The target is a DUF3892 domain-containing protein from a Betaproteobacteria bacterium.

Target sequence: MSARRIKAVRTRRLKGNEEVTHLGEGPGSGYRWLSVREVIRAIEAGERFYIEAGSESLLLSVQKASDGRKSLAVGFEPSAELLLTLPRDPG

Starting antibody Fv, numbered sequentially along each chain: VH: EVQLVESGGGLVQPGGSLRLSCAASGFDYSLSFFHWVRQSPGKGLEWVARILLLNGFTRYADSVKGRFTISADTSKNTAYLQMNSLRAEDTAIYYCSRKPLSLPYLRMYWGQGTLVTVSS VL: DIQMTQSPILLSASVGDRVTITCRASQDIYNYLAWYQQRTNGSPRLLIYSATSLQSGVPSRFSGSRSGTDFTLTISSLQPEDEADYYCQQFNSYPLTFGAGTKVEIK

Here is the predicted structure of the unmutated complex.
Amino acid sequence: MSARRIKAVRTRRLKGNEEVTHLGEGPGSGYRWLSVREVIRAIEAGERFYIEAGSESLLLSVQKASDGRKSLAVGFEPSAELLLTLPRDPG
Amino acid sequence: EVQLVESGGGLVQPGGSLRLSCAASGFDYSLSFFHWVRQSPGKGLEWVARILLLNGFTRYADSVKGRFTISADTSKNTAYLQMNSLRAEDTAIYYCSRKPLSLPYLRMYWGQGTLVTVSS
Amino acid sequence: DIQMTQSPILLSASVGDRVTITCRASQDIYNYLAWYQQRTNGSPRLLIYSATSLQSGVPSRFSGSRSGTDFTLTISSLQPEDEADYYCQQFNSYPLTFGAGTKVEIK
Repeated sequence: MSARRIKAVRTRRLKGNEEVTHLGEGPGSGYRWLSVREVIRAIEAGERFYIEAGSESLLLSVQKASDGRKSLAVGFEPSAELLLTLPRDPG
Repeated sequence: EVQLVESGGGLVQPGGSLRLSCAASGFDYSLSFFHWVRQSPGKGLEWVARILLLNGFTRYADSVKGRFTISADTSKNTAYLQMNSLRAEDTAIYYCSRKPLSLPYLRMYWGQGTLVTVSS
Repeated sequence: DIQMTQSPILLSASVGDRVTITCRASQDIYNYLAWYQQRTNGSPRLLIYSATSLQSGVPSRFSGSRSGTDFTLTISSLQPEDEADYYCQQFNSYPLTFGAGTKVEIK
């Protein structure tokens, strides 16, 4: 089973902080957009996603907080902040 | 091999400012997190701030937010900690540490430290 | 914030003894834990990463283990050069936090 590459993100600003809302994948000139929630569900269903950061490929994983809330993490960094290294939606 | 050398510590009065430097060698700095960690007898080891060199993203401990600024100059392979509005409780040995982006493991490498003393 | 409760604060042992130091995390941190050694006048040195993995160049007498939120550093046969302070650190969430330390003394 091949891993799916995330190439771009959509974000929103909340009090000056940039937060990822969608992840873009796919070949060619356009992206298929998935919400963070959809990516979490796909990872839990056994799919693998990754990004390229510099010369490295870093897998996405799901973190679960003690209160049960789920979020994305990248590599072994305890946050999804590495997703902000990706290009934003041009439009 | 990775080497980290901290500098810029010294004696400063409360309310004063100081800028620490962390000169790094032996790796591609764009592929690293740089952290500042301090150590004092009263609070032990305390994480202060970090910067991701790839995109300049920063995080700070609550105790230093608004007073300290972490930055980097990739052309000089150097990270900085600008410390303003210094307080007695900021007195510590300040270590620069590096966490490579390319390693899947949660580990940090440390410099030798630089002493900051905040006292009247 | 995640509190790391480290014990004992002070441990006195003889050369050759098996030494055990523990850290308890205030919430689940999975395997996102490191152990450091700090000799007098030295900076921290990484011993164990990811809770159980031995850092390159660290003697094999050092080992790490995890049971839930309890983490253990073991020195199987204490040597004179192991006299130092030992710290755990969690990497599960910011702020990154450390245990208060364990001083290991040779009798």

None of these binders has been made or assayed, and all structures and effects on binding are computed predictions.

What happens when the heavy chain takes F to M at position 57, L to E at position 101 and S to Q at position 102? The starting design, which serves as the template, has no reliable pose, so these residues have no known partners. The mutant is predicted to weaken binding and is set aside. It has no dependable pose either, leaving the cause open.

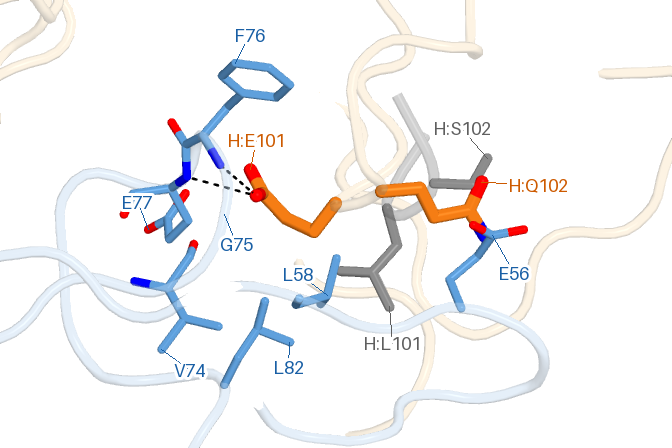
Heavy L to E at position 101 and S to Q at position 102 near target E56, L58 and F76, with old side chains gray, new ones orange and target residues blue. These views use one predicted model apiece and draw its polar contacts as dashes; the discussion ignores those that don't recur across predictions.

What about heavy R to H at position 59, heavy L to I at position 106 and light F to M at position 91? Again, the old residues have no established contacts. Weaker binding is predicted, and the template stays. A positive charge and an aromatic ring are given up, but without a trustworthy pose neither loss can be blamed.

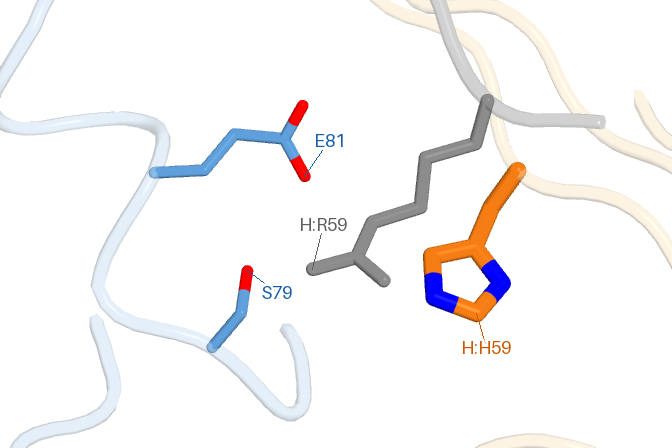
Heavy R to H at position 59, with target S79 and E81.

How does the template respond to heavy L to R at position 54, heavy L to Y at position 106 and light Y to I at position 94? These sites span three loops and have no assigned partners. The substitutions are predicted to weaken binding and are dropped. The mutant's placement is too uncertain to show why.

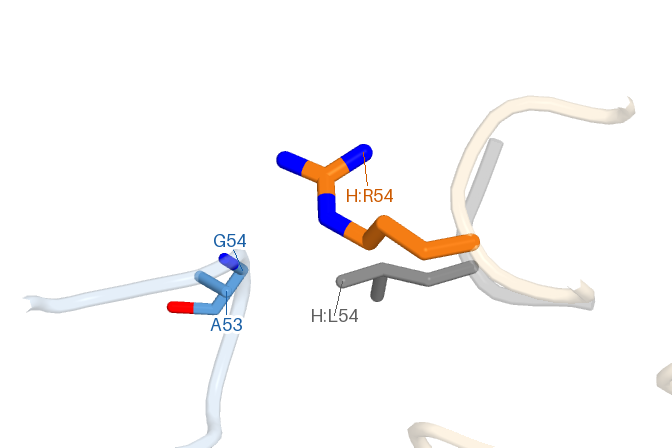
Heavy L to R at position 54, superimposed near target A53 and G54.

What comes of heavy F to Y at position 33, L to S at position 52 and S to K at position 102? Each heavy loop changes at a residue whose contacts are unknown. This more polar set is expected to weaken binding, so it is not kept. No clear interface emerges.

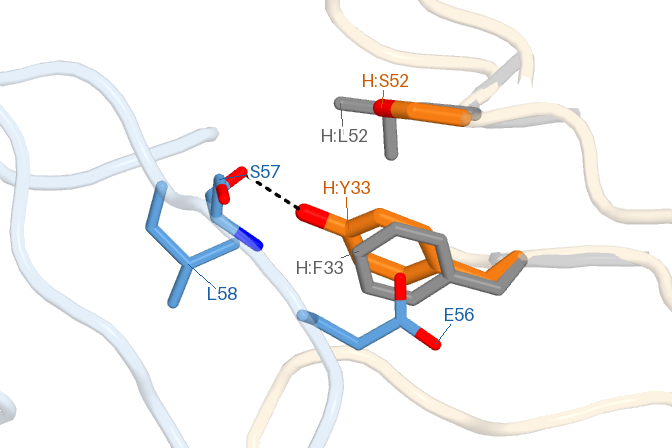
Heavy F to Y at position 33 and L to S at position 52, superimposed near target E56, S57 and L58.

Suppose the heavy chain takes L to D at position 52, R to T at position 59 and P to V at position 104? None of the originals can be placed against the target. The prediction is that binding weakens, and the template stands. CDR-H2 becomes more negative and CDR-H3 loses a rigid proline, but the unresolved pose cannot tell us whether either matters.

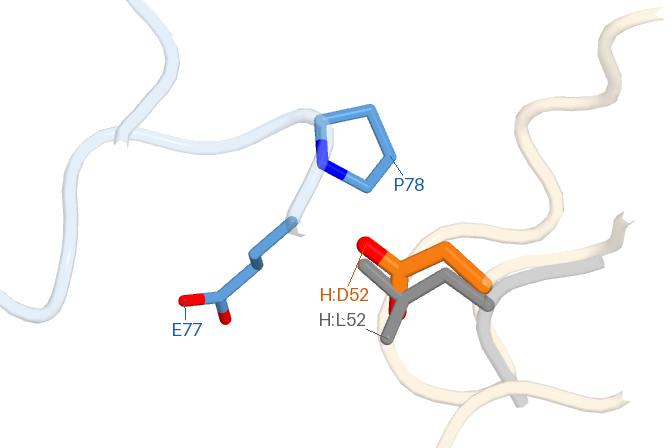
Heavy L to D at position 52, superimposed near target E77 and P78.

What if heavy L to R at position 54 is combined with heavy L to V at position 31 and light Y to H at position 94? The old side chains have no defined contacts. This mutant is also predicted to weaken binding and is discarded. Its pose remains uncertain, and no substitution can be singled out.

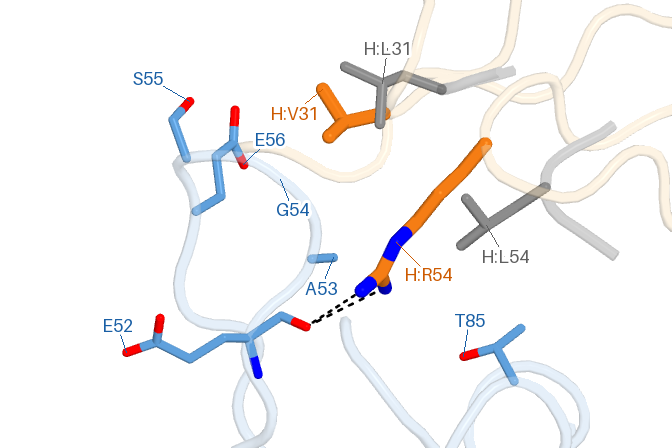
Heavy L to R at position 54 and L to V at position 31, with target A53, G54, E56 and T85.

How do smaller side chains fare, with heavy L to S at position 31 and L to V at position 54? Neither leucine has a known partner. Trimming them is predicted to weaken binding, so both stay. Lost hydrophobic surface is a possible reason, though there is no reliable pose to support it.

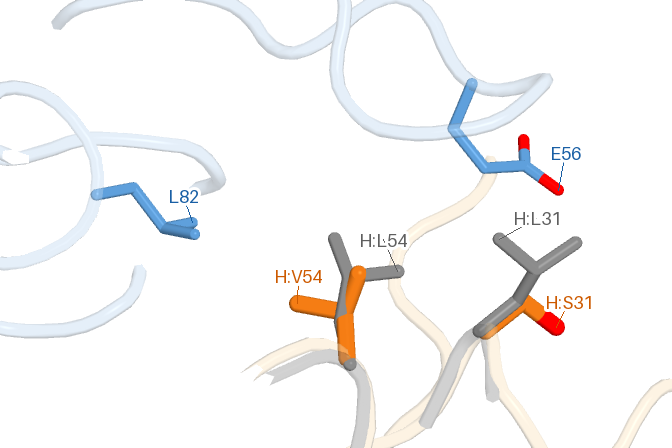
Heavy L to S at position 31 and L to V at position 54, superimposed near target E56 and L82.

What does heavy F to Y at position 33 do alongside light Y to Q at position 30? Both original rings lack assigned contacts. The pair is predicted to strengthen binding and becomes the template. A defined pose appears, with heavy Y33 resting against target E77 and light Q30 grazing target V62. The same tyrosine appeared earlier in a mutant predicted to bind more weakly, so its effect may depend on its company, or the glutamine may matter more.

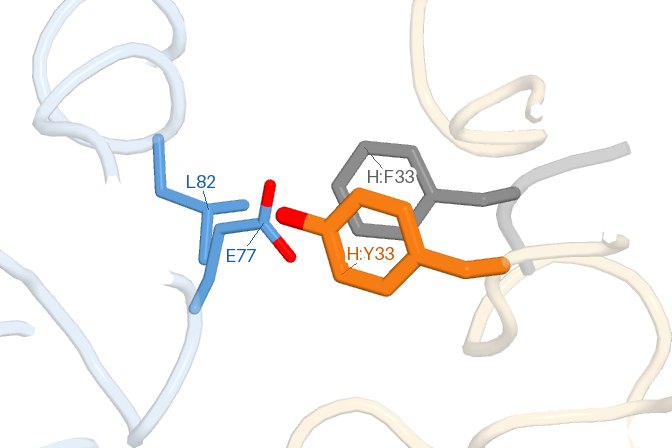
Heavy F to Y at position 33, with target E77 and L82.

What follows from heavy Y to V at position 33, light Q to H at position 30 and light N to H at position 92? Heavy Y33 lies against target E77, light Q30 brushes target V62, and light N92 makes a backbone hydrogen bond with target Q63. Binding is predicted to strengthen, and all three carry forward.

Heavy V33 only skims target E77, light H30 has no lasting contact, and light H92 keeps the backbone bond. The gains lie elsewhere: heavy L52 settles against target E77, while heavy N55 and K99 hydrogen-bond to the backbone of target E81 and F76, respectively. The smaller valine may let its neighbors move closer, although its effect is not isolated.

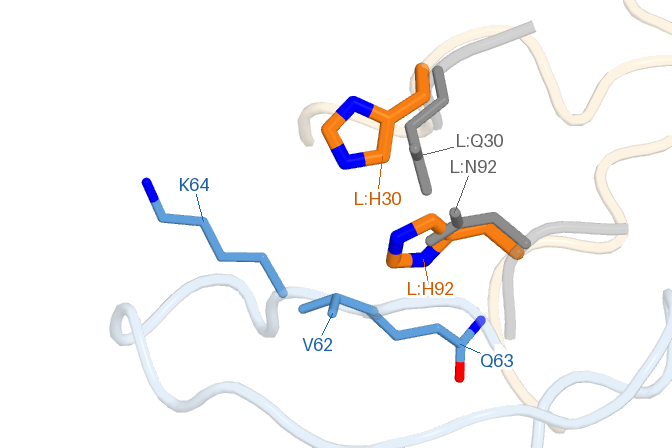
Light N to H at position 92 and Q to H at position 30, with target V62, Q63 and K64.

What does heavy L to F at position 103 do alone? This CDR-H3 leucine makes only glancing contact with target F76. The substitution is predicted to strengthen binding and joins the template. Heavy F103 packs against target F76, probably because its broad, flat ring covers an aromatic surface that leucine could hardly reach. As the only change, it earns the credit.

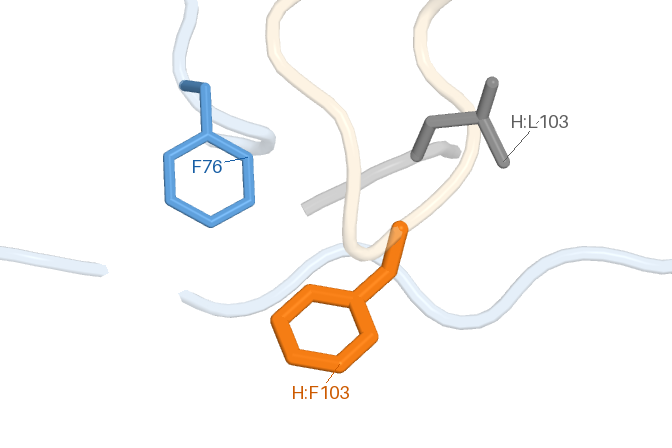
Heavy L to F at position 103, with target F76.

How about heavy Y to F at position 105 with light H to Q at position 30? Neither old residue touches the target consistently. Together they are predicted to strengthen binding, giving a new template.

Heavy F105 has no steady partner here, but light Q30 hydrogen-bonds to the backbone of target V62 and K64. Heavy S102 gains a hydrogen bond to target E56, and light Y32 bonds to target S61 and leans on target Q63. Heavy R50 loses its hydrogen bond to target S79, and heavy L52 leaves target E81. Glutamine's flexible amide, able to donate and accept hydrogen bonds, plausibly suits the exposed backbone, though the paired substitutions cannot be separated.

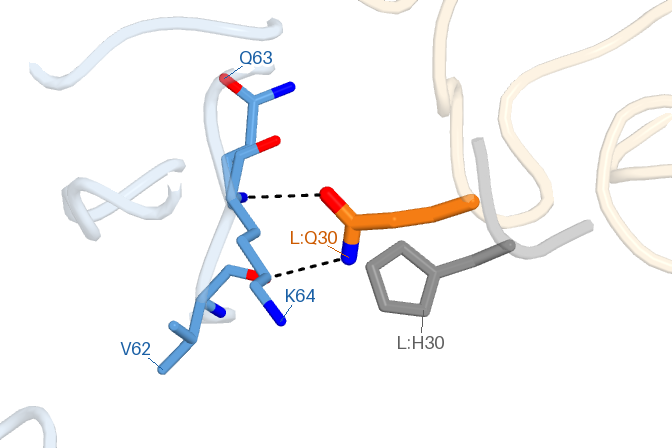
Light H to Q at position 30, with target V62, Q63 and K64.

What is the effect of heavy R to D at position 50 and light Y to W at position 94? Heavy R50 forms salt bridges with target E77 and E81. Light Y94 hydrogen-bonds to target E77 and lies against it and target P78. The mutant is predicted to weaken binding sharply and is rejected.

It no longer has a reliable pose. Aspartate would put negative charge beside the glutamates, likely turning attraction into repulsion, while tryptophan adds bulk and lacks the tyrosine hydroxyl. Either could disrupt the grip on target E77.

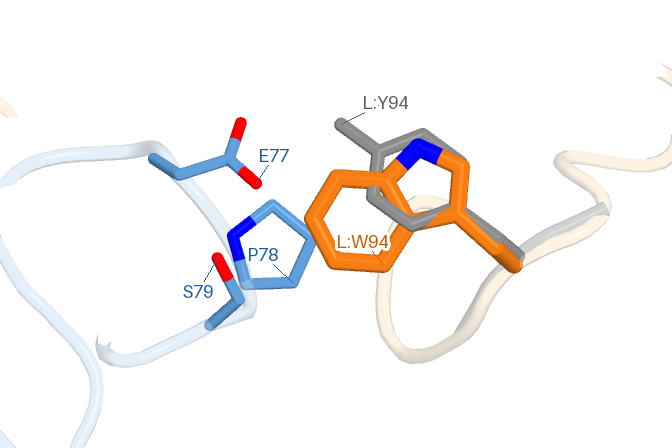
Light Y to W at position 94, superimposed near target E77, P78 and S79.

What does heavy L to G at position 101 reveal? The leucine nestles against target L58 and L82, and its backbone hydrogen-bonds to that of target F76. Removing the side chain is predicted to weaken binding, so leucine remains. Glycine only brushes target E56, L58 and F76, and the backbone bond is gone. The leucine probably both fills a hydrophobic patch and steadies the loop for that bond.

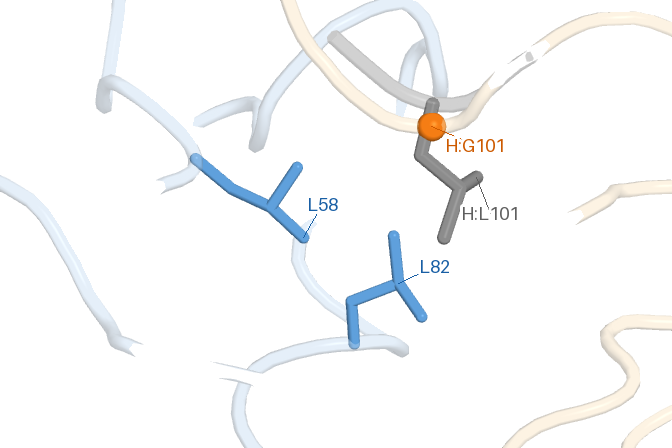
Heavy L to G at position 101, with target L58 and L82.

Where do heavy L to V at position 31, light N to I at position 31 and light Q to Y at position 55 lead? Heavy L31 rests on target E56, while the light residues make no persistent contact. Stronger binding is predicted, and this mutant becomes the template.

Heavy V31 sits against target G54 as well as E56, and heavy D28 gains a hydrogen bond to target S55. Light I31 and Y55 still have no steady partners. Heavy L54 leaves target T85, light Y32 loses its bond to target S61, and light H92 loses its backbone bond with target Q63. The shorter valine may seat CDR-H1 closer to this turn, but the mixed contact changes do not fully explain the result.

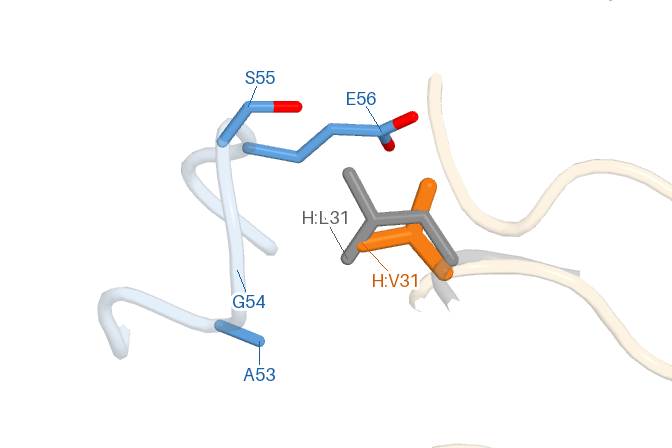
Heavy L to V at position 31, with target A53, G54, S55 and E56.

What happens with heavy V to Y at position 33, heavy F to Y at position 105 and light Y to R at position 32? In this template, heavy V33 has no steady contact, heavy F105 lies against target F76, and light Y32 rests on target Q63. The combination is predicted to weaken binding and is not adopted.

Heavy Y33 packs against target E77 and L82 and hydrogen-bonds to target E81. Light R32 stays against target Q63 and bonds to it and target S61. However, heavy Y105 loses target F76, and heavy D28, L52 and L54 lose contacts with target S55, E77 and A53, respectively. Despite further gains nearby, the new bonds may not repay the disturbed packing.

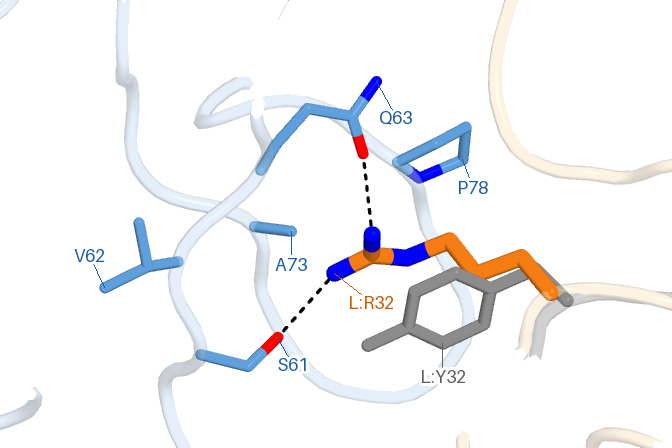
Light Y to R at position 32, with target S61, Q63 and P78.

And if heavy V to Y at position 33 is paired with heavy F to S at position 57? The valine has no lasting partner, whereas the phenylalanine covers target E81 and L84. Binding is predicted to weaken greatly, and the template is retained.

Heavy Y33 rests on and hydrogen-bonds to target E77, and heavy S57 bonds to target E81 but leaves L84. Some contacts form elsewhere, yet heavy D28 and L52 again lose target S55 and E77, and heavy L54 loses target L82. Serine probably cannot replace the ring's cover of the helix, and the tyrosine may add to the cost by displacing heavy L52.

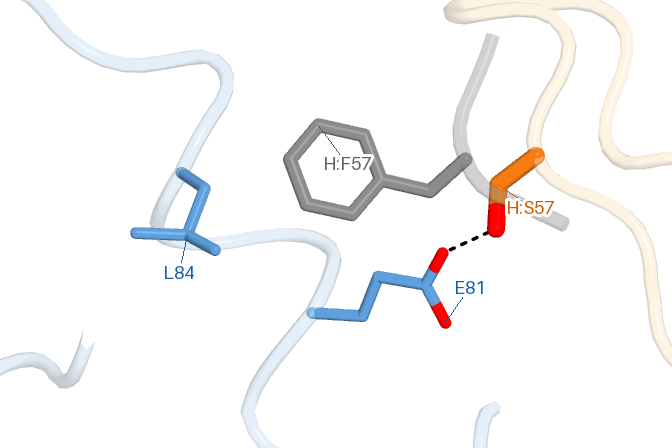
Heavy F to S at position 57, with target E81 and L84.

Which design comes out best? It is the template carrying heavy V31, V33, F103 and F105 with light Q30, I31, Y55 and H92. It has a confidently modelled interface and is predicted to bind far more strongly than the start.

Its sequence: VH: EVQLVESGGGLVQPGGSLRLSCAASGFDYSVSVFHWVRQSPGKGLEWVARILLLNGFTRYADSVKGRFTISADTSKNTAYLQMNSLRAEDTAIYYCSRKPLSFPFLRMYWGQGTLVTVSS VL: DIQMTQSPILLSASVGDRVTITCRASQDIQIYLAWYQQRTNGSPRLLIYSATSLYSGVPSRFSGSRSGTDFTLTISSLQPEDEADYYCQQFHSYPLTFGAGTKVEIK

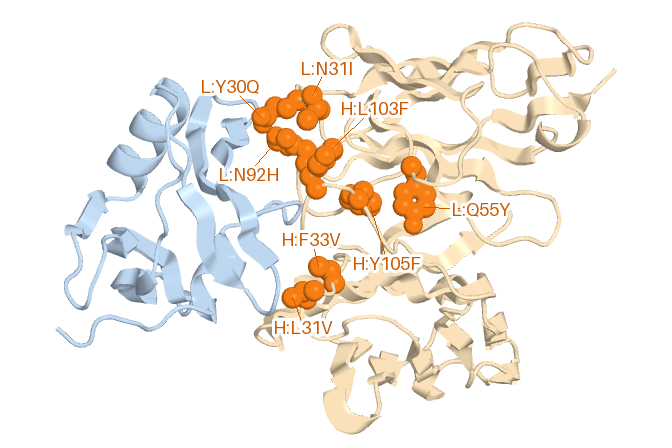
The whole complex, with the target pale blue, the binder pale orange and side chains that differ from the start as orange spheres.

What does this target want from a binder? The predictions favor aromatic rings around target F76, supplied by heavy F103 and F105 and light Y49 and F91, and a hydrophobic heavy L101 against target L58 and L82. Heavy positions 101 and 103 have the clearest evidence, since each was changed alone. Target E77 and E81 are met by positive charge, with heavy R50 reaching both and R59 reaching E81, while light Y94 hydrogen-bonds to target E77. Heavy L52, L54 and F57 provide nonpolar cover around target L82 and L84.

At the edges, the predictions favor a compact heavy V31 beside target G54, polar heavy D28 and S102 for target S55 and E56, and light Q30 and H92 for the backbone around target K64. They argue against glycine at heavy position 101 and, less directly, against negative charge facing the glutamates, a small polar residue at heavy position 57, or a return to tyrosine at heavy position 33 in this design. Extra hydrogen bonds appear to be a poor trade for established packing.